# Antibody Fv variants against a Methanocella glutaredoxin-like protein

Target, the glutaredoxin-like protein from Methanocella (residues unprefixed): MPDVKIYTQPSCGYCNQLKEYLQKHNISFEDKDITKDRTAMDELIHKYKVRATPLLVYGDKTIVGFNPDEINKVLGSEAGQQAEAGAK

Starting Fv (heavy chain H: and light chain L:, each numbered sequentially): VH: EVQLVQSGAEVKKPGESLKISCKGSGYTFTNDYIGWVRQMPGKGLEWMGDINLYSGETTYSEKFKVQVTISADKSISTAYLQWSSLKASDTAMYYCAREPWLLEDGYVLFIEYWGQGTLVTVSS VL: DIVMTQTPLSLSVTPGQPASISCRSSQSLLVDDGINALHWYLQKPGQSPQLLIYKASNRYSGVPDRFSGSGSGTDFTLKISRVEAEDVGVYYCSQSLHSPVTFGQGTKVEIK

All structures and binding outcomes here were computed, not measured.

## Step 1

Swapping H: tyrosine 107 to phenylalanine together with L: aspartate 32 to glutamate was disfavored by the calculation. In CDR-H3, H:Tyr107 had rested against Ser11 and Cys12 and hydrogen-bonded to the Ser11 backbone. In CDR-L1, L:Asp32 had bonded to the backbone of Gly13 and Tyr14. The variant could not be placed reliably, and the effects of the missing hydroxyl and the longer acid could not be separated.

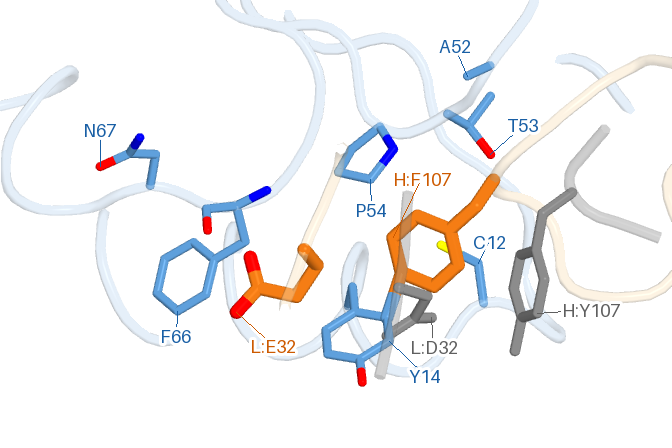
H: tyrosine 107 to phenylalanine and L: aspartate 32 to glutamate, with old side chains gray, new ones orange, and target residues including Cys12, Tyr14 and Thr53 blue. Dashes in these pictures mark polar contacts in a single prediction; the description keeps to bonds found in a majority of the models.

## Step 2

L: leucine 97 to glutamate came out far behind the starting design in the prediction. This CDR-L3 residue had shared a main-chain hydrogen bond with Arg51, and the variant gave no dependable structure. Glutamate has the same backbone groups, so the likelier problem was a charge in surroundings better suited to a nonpolar side chain.

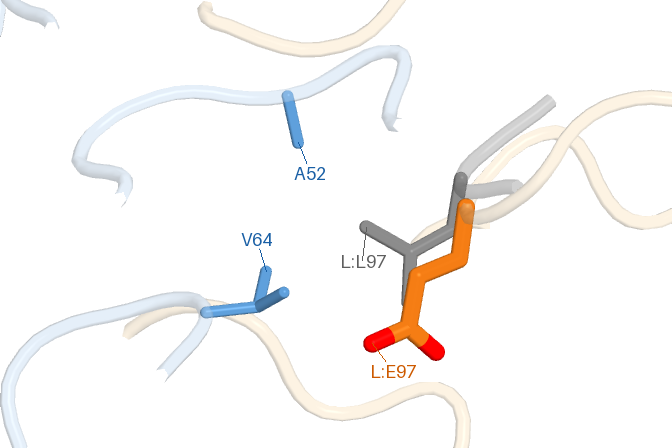
L: leucine 97 to glutamate, with target Ala52 and Val64.

## Step 3

H: leucine 102 to tyrosine with H: leucine 109 to isoleucine left the prediction about level, and neither CDR-H3 swap was kept. Position H:102 made no lasting contact in either form. H:Ile109 still lay against Ile45 and Arg51 but lacked leucine's main-chain bond to Arg51, and L:Ser99 also lost its bond to that arginine. The preserved packing may have mattered more than those bonds.

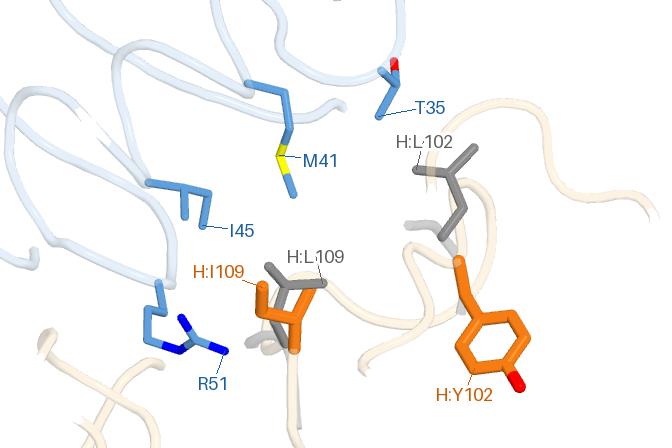
H: leucine 102 to tyrosine and H: leucine 109 to isoleucine, with target Thr35, Met41, Ile45 and Arg51.

## Step 4

The calculation disfavored H: asparagine 31 to tyrosine. H:Asn31, in CDR-H1, had only grazed Arg38, so lost contacts did little to explain the result. The ring may have been too bulky for this edge of the site, but the modelled complex was too uncertain to tell.

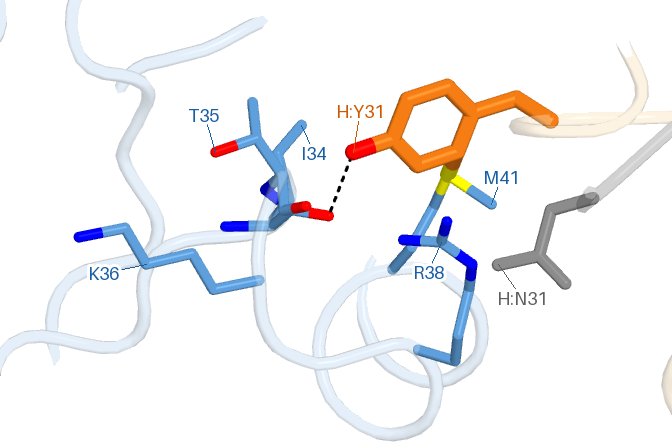
H: asparagine 31 to tyrosine, with target Thr35, Arg38 and Met41.

## Step 5

H: aspartate 50 to tryptophan plus L: serine 96 to tryptophan was strongly disfavored. H:Asp50, in CDR-H2, had formed a salt bridge with Arg51, which L:Ser96 in CDR-L3 only brushed. No trustworthy arrangement emerged. The pair removed a countercharge and probably crowded the arginine with large rings, though neither swap was tested alone.

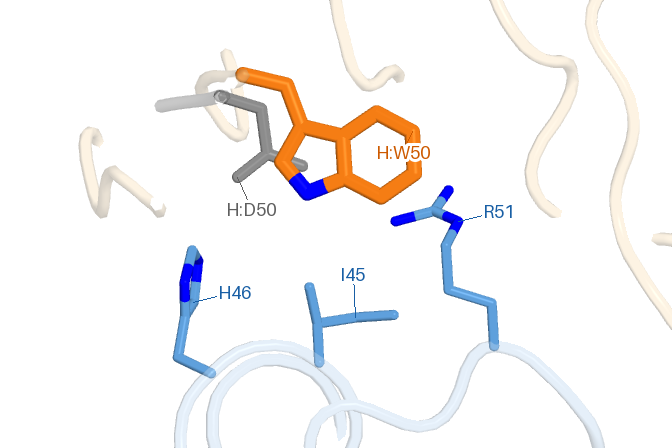
H: aspartate 50 to tryptophan, with target Ile45, His46 and Arg51.

## Step 6

Combining H: tyrosine 107 to leucine with L: histidine 98 to glutamine made little difference to the prediction, so the starting sequence remained the working design. H:Leu107 gave up tyrosine's hydrogen bonds to Ser11 and Thr53 and settled against Gln9 and Cys12, suggesting that nonpolar contact could suffice there. L:Gln98, like histidine, only skimmed Lys49, Val50 and Arg51.

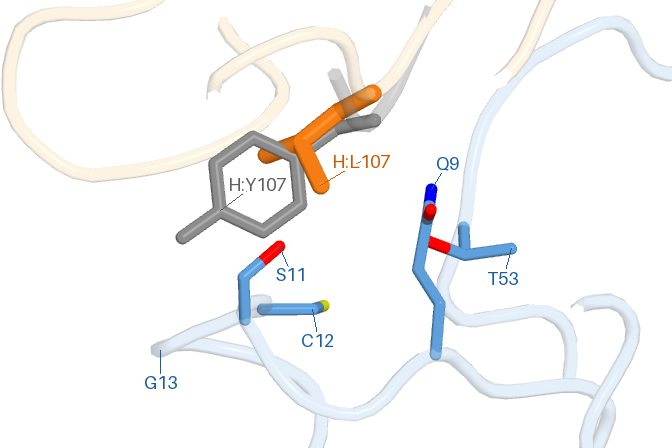
H: tyrosine 107 to leucine, with target Gln9, Ser11, Cys12 and Thr53.

## Step 7

With H: glutamate 99 to glycine, the design fell far behind in the prediction. H:Glu99, in CDR-H3, had joined H:Asp50 in pairing with the positive charge of Arg51. The variant had no well-defined binding mode. Loss of the salt bridge was the simplest reading, although glycine may also have loosened the loop.

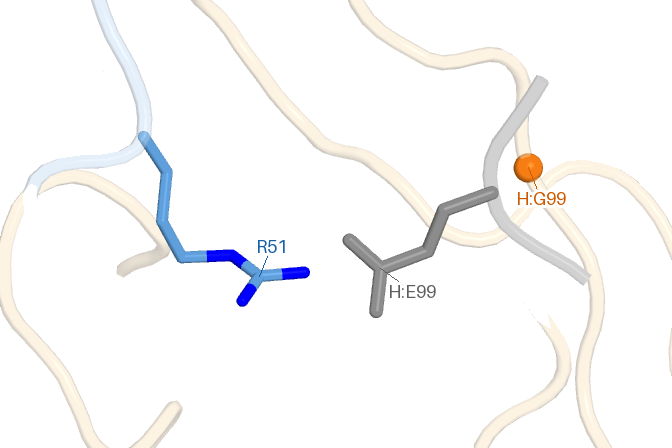
H: glutamate 99 to glycine, laid onto the earlier design's pose, with target Arg51.

## Step 8

L: histidine 98 to leucine came out far ahead in the prediction and entered the working design. Histidine had made only glancing contact with Lys49, Val50, Arg51 and Val64, whereas L:Leu98 packed against Val50. A branched hydrocarbon in CDR-L3 probably matched this nonpolar side chain better than polar histidine or glutamine did.

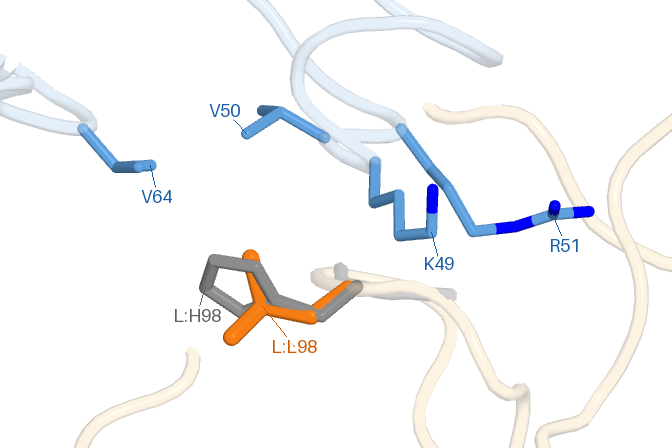
L: histidine 98 to leucine, with target Lys49, Val50, Arg51 and Val64.

## Step 9

L: aspartate 32 to serine was disfavored against the new working design. Serine still touched Tyr14 but lost the hydrogen bonds to the Gly13 and Tyr14 backbone, and a backbone bond between H:Glu57 and His46 also disappeared. Gly13 and Tyr14 begin a helix, where exposed amide groups likely suited a carboxylate better than a short, neutral hydroxyl.

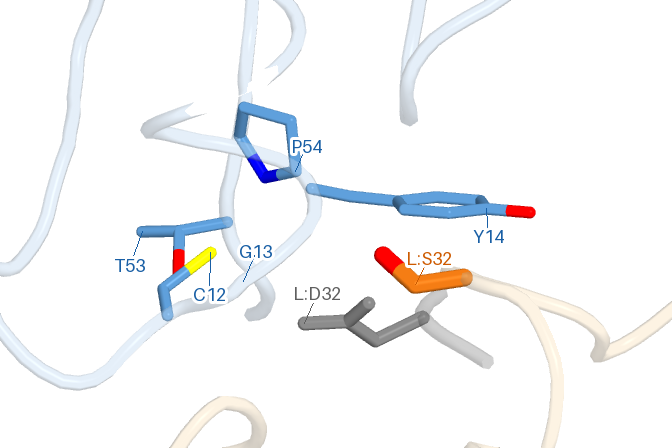
L: aspartate 32 to serine, with target Cys12, Gly13 and Tyr14.

## Step 10

The prediction put L: aspartate 32 to glutamate with L: leucine 98 to glutamine far behind. The original residues had held the Gly13–Tyr14 backbone and Val50, respectively, and the variant's placement was unreliable. Glutamine plausibly surrendered the nonpolar contact, while glutamate may have been too long for the helix end. Their shares of the loss were unresolved.

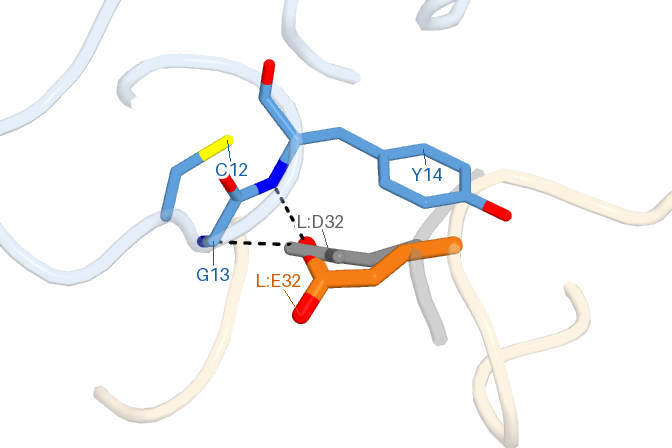
L: aspartate 32 to glutamate, with target Cys12, Gly13 and Tyr14.

## Step 11

H: leucine 53 to proline with H: tyrosine 107 to phenylalanine was favored by the calculation, and both swaps were carried forward. In the working design H:Tyr107 had lain against Gln9, Ile34 and Met41 with no hydrogen bond, while H:Phe107 met Gln9 and Cys12. Neither residue at H:53 engaged the target consistently. The hydroxyl seemed dispensable and proline may have stiffened CDR-H2, but neither swap could be credited alone.

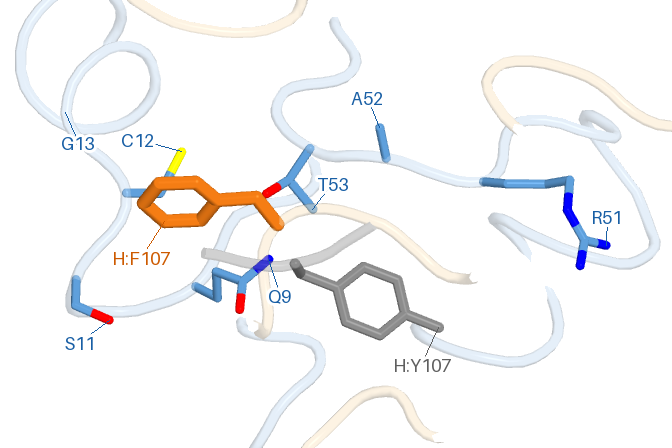
H: tyrosine 107 to phenylalanine, with target Gln9, Ser11, Cys12 and Thr53.

## Step 12

H: threonine 58 to leucine roughly tied with the working design and was not retained. Threonine's backbone had hydrogen-bonded to His46, which leucine only brushed, and a bond from H:Asn31 to Arg38 was also lost. These contacts apparently contributed little, and this CDR-H2 position tolerated a larger, nonpolar side chain.

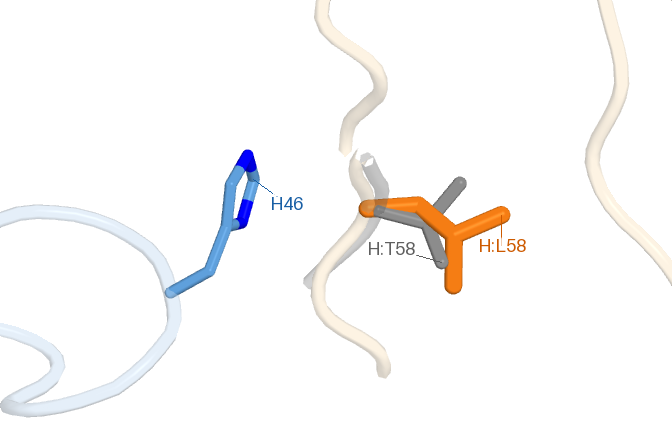
H: threonine 58 to leucine, with target His46.

## Step 13

The calculation strongly disfavored H: aspartate 50 to glutamate paired with L: serine 99 to aspartate. H:Glu50 kept the salt bridge to Arg51. In CDR-L3, L:Asp99 preserved serine's contacts with Lys49 and turned its hydrogen bond to Arg51 into a salt bridge. The contacts therefore did not explain the drop. Possibly the acids gathered around one arginine repelled each other or were costly to bury.

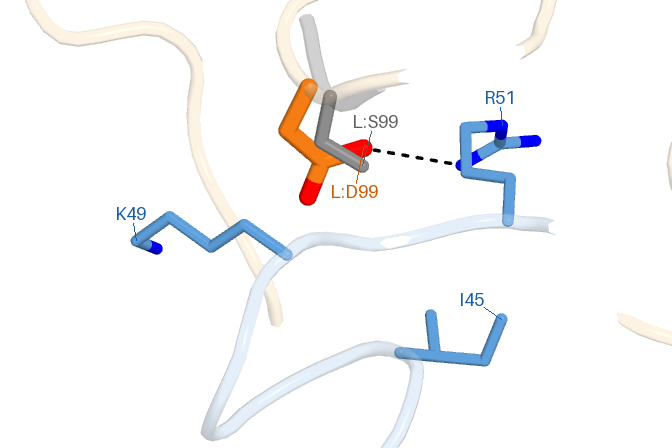
L: serine 99 to aspartate, with target Ile45, Lys49 and Arg51.

## Step 14

H: tyrosine 33 to aspartate came out ahead in the prediction and joined the working design. The CDR-H1 tyrosine had covered Met41 and Ile45 and bonded to Asp42, whereas aspartate hydrogen-bonded to His46. Bonds from H:Asn31 to Arg38 and from the H:Thr58 backbone to His46 were lost. A small acid may have been a good partner for the histidine, but with so much given up, the contacts explained the gain only partly.

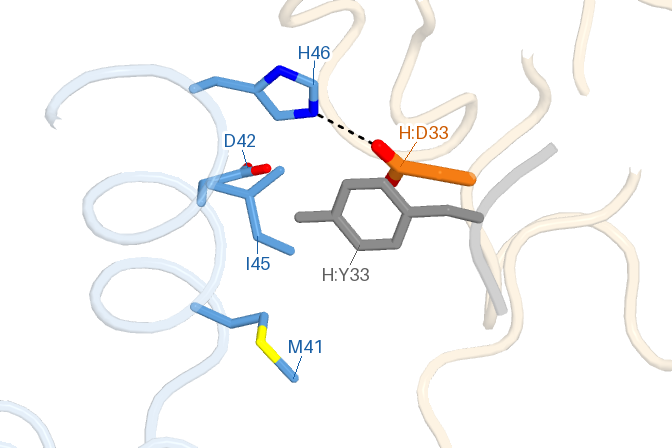
H: tyrosine 33 to aspartate, with target Met41, Asp42, Ile45 and His46.

## Step 15

Together, H: asparagine 52 to serine and L: aspartate 32 to serine came out behind. In CDR-H2, H:Ser52 bonded to Arg38 as well as Asp42 but lost asparagine's packing against Asp42. L:Ser32 again lacked the bonds to Gly13 and Tyr14. Elsewhere, H:Phe107 gained contact with Thr53, H:Glu57 drew away from Asp42, and H:Asp33 came close to that residue's like charge. Step 9 suggested that the light-chain swap accounted for at least part of the loss.

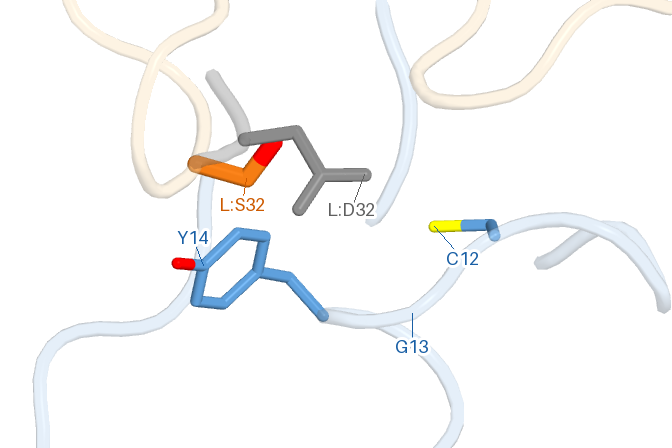
L: aspartate 32 to serine, with target Cys12, Gly13 and Tyr14.

## Step 16

H: phenylalanine 107 to arginine with L: leucine 97 to alanine was heavily disfavored. By now H:Phe107 had nestled among Ile34, Met41, Leu44, Arg51 and Ala52, whereas arginine only skirted Gln9, Arg51, Ala52 and Thr53. L:Ala97 kept the main-chain bond to Arg51 but no longer reached Val64. Both swaps removed nonpolar packing, and a positive charge near Arg51 may have added to the penalty.

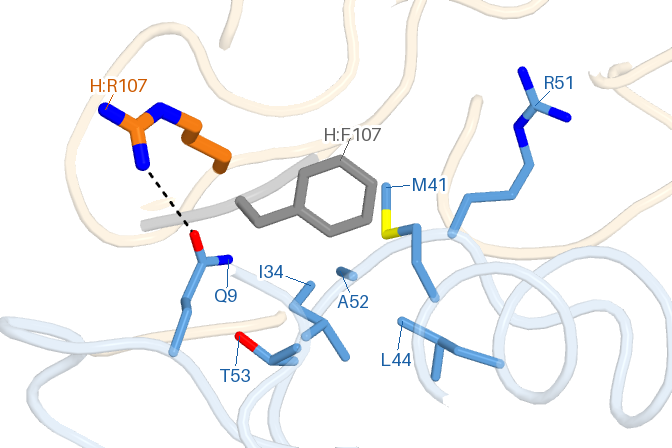
H: phenylalanine 107 to arginine, with target Ile34, Met41, Leu44, Arg51 and Ala52.

## Step 17

The prediction hardly moved for H: tyrosine 54 to glutamate, and tyrosine stayed. The CDR-H2 ring had been in only faint contact with Arg38. Glutamate formed no stable pairing despite its opposite charge, although the H:Asn31 backbone gained a bond to that arginine. Position H:54 appeared to be peripheral.

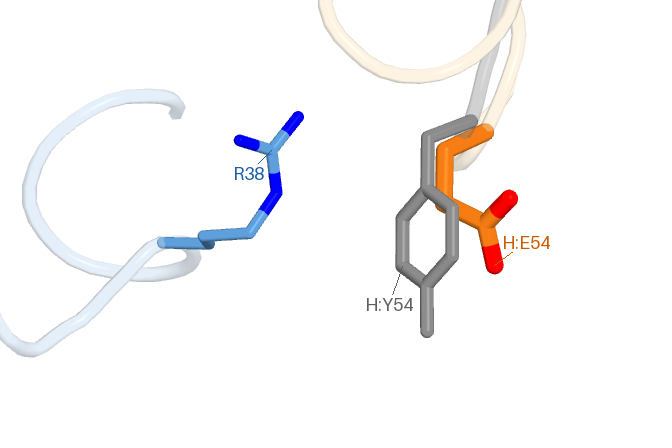
H: tyrosine 54 to glutamate, with target Arg38.

## Step 18

H: threonine 59 to serine was neither favored nor disfavored, leaving the working design unchanged. Serine preserved this CDR-H2 residue's hydrogen bonds to His46 and its contact with Lys49. It added a bond to the Ile45 backbone, while H:Leu103 gained contact with Ile34. The shared hydroxyl and backbone probably did the work, with little need for threonine's methyl group.

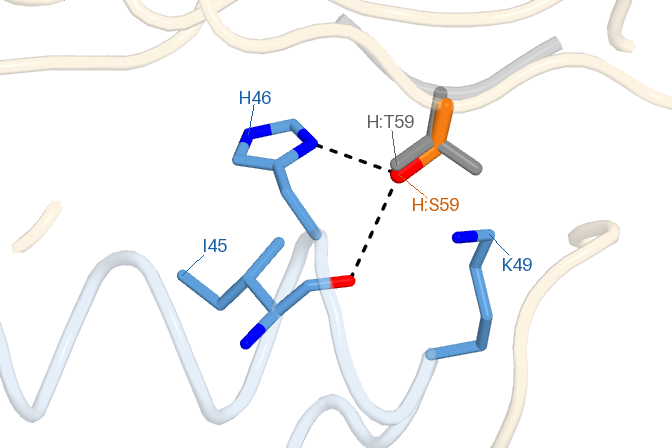
H: threonine 59 to serine, with target Ile45, His46 and Lys49.

## The final design and what the predictions favored

The best design was the one from step 14, which came out far ahead of the start in the prediction and had a confidently modelled interface. It carried L: histidine 98 to leucine, H: leucine 53 to proline, H: tyrosine 107 to phenylalanine and H: tyrosine 33 to aspartate.

Final sequence: VH: EVQLVQSGAEVKKPGESLKISCKGSGYTFTNDDIGWVRQMPGKGLEWMGDINPYSGETTYSEKFKVQVTISADKSISTAYLQWSSLKASDTAMYYCAREPWLLEDGFVLFIEYWGQGTLVTVSS VL: DIVMTQTPLSLSVTPGQPASISCRSSQSLLVDDGINALHWYLQKPGQSPQLLIYKASNRYSGVPDRFSGSGSGTDFTLKISRVEAEDVGVYYCSQSLLSPVTFGQGTKVEIK

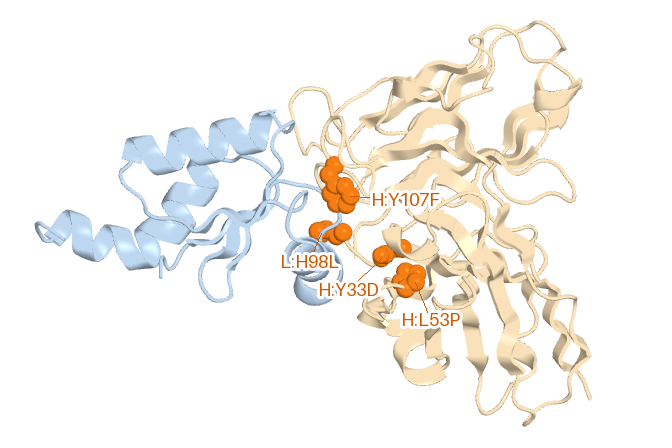
The whole final complex, with the target pale blue, the binder pale orange and side chains that differ from the start as orange spheres.

The predictions favored a binder built around target Arg51, with salt bridges from H:Asp50 and H:Glu99 and main-chain bonds from H:Leu109 and L:Leu97. Around that center they favored nonpolar side chains: leucine at L:98 against Val50, leucine at L:97 against Val64, and an uncharged, hydrophobic residue at H:107, where phenylalanine met Ile34, Met41 and Leu44. Aspartate was preferred at L:32 for the Gly13–Tyr14 backbone and at H:33 for His46. Positions H:54, H:58 and H:59 accepted the swaps tried without gain.

The single swaps argued against removing the acid at H:99 or L:32, placing an acid at L:97, or adding a bulky ring at H:31. The paired swaps argued, with less certain attribution, against arginine at H:107, a longer acid at L:32, and extra bulk or further negative charge around Arg51.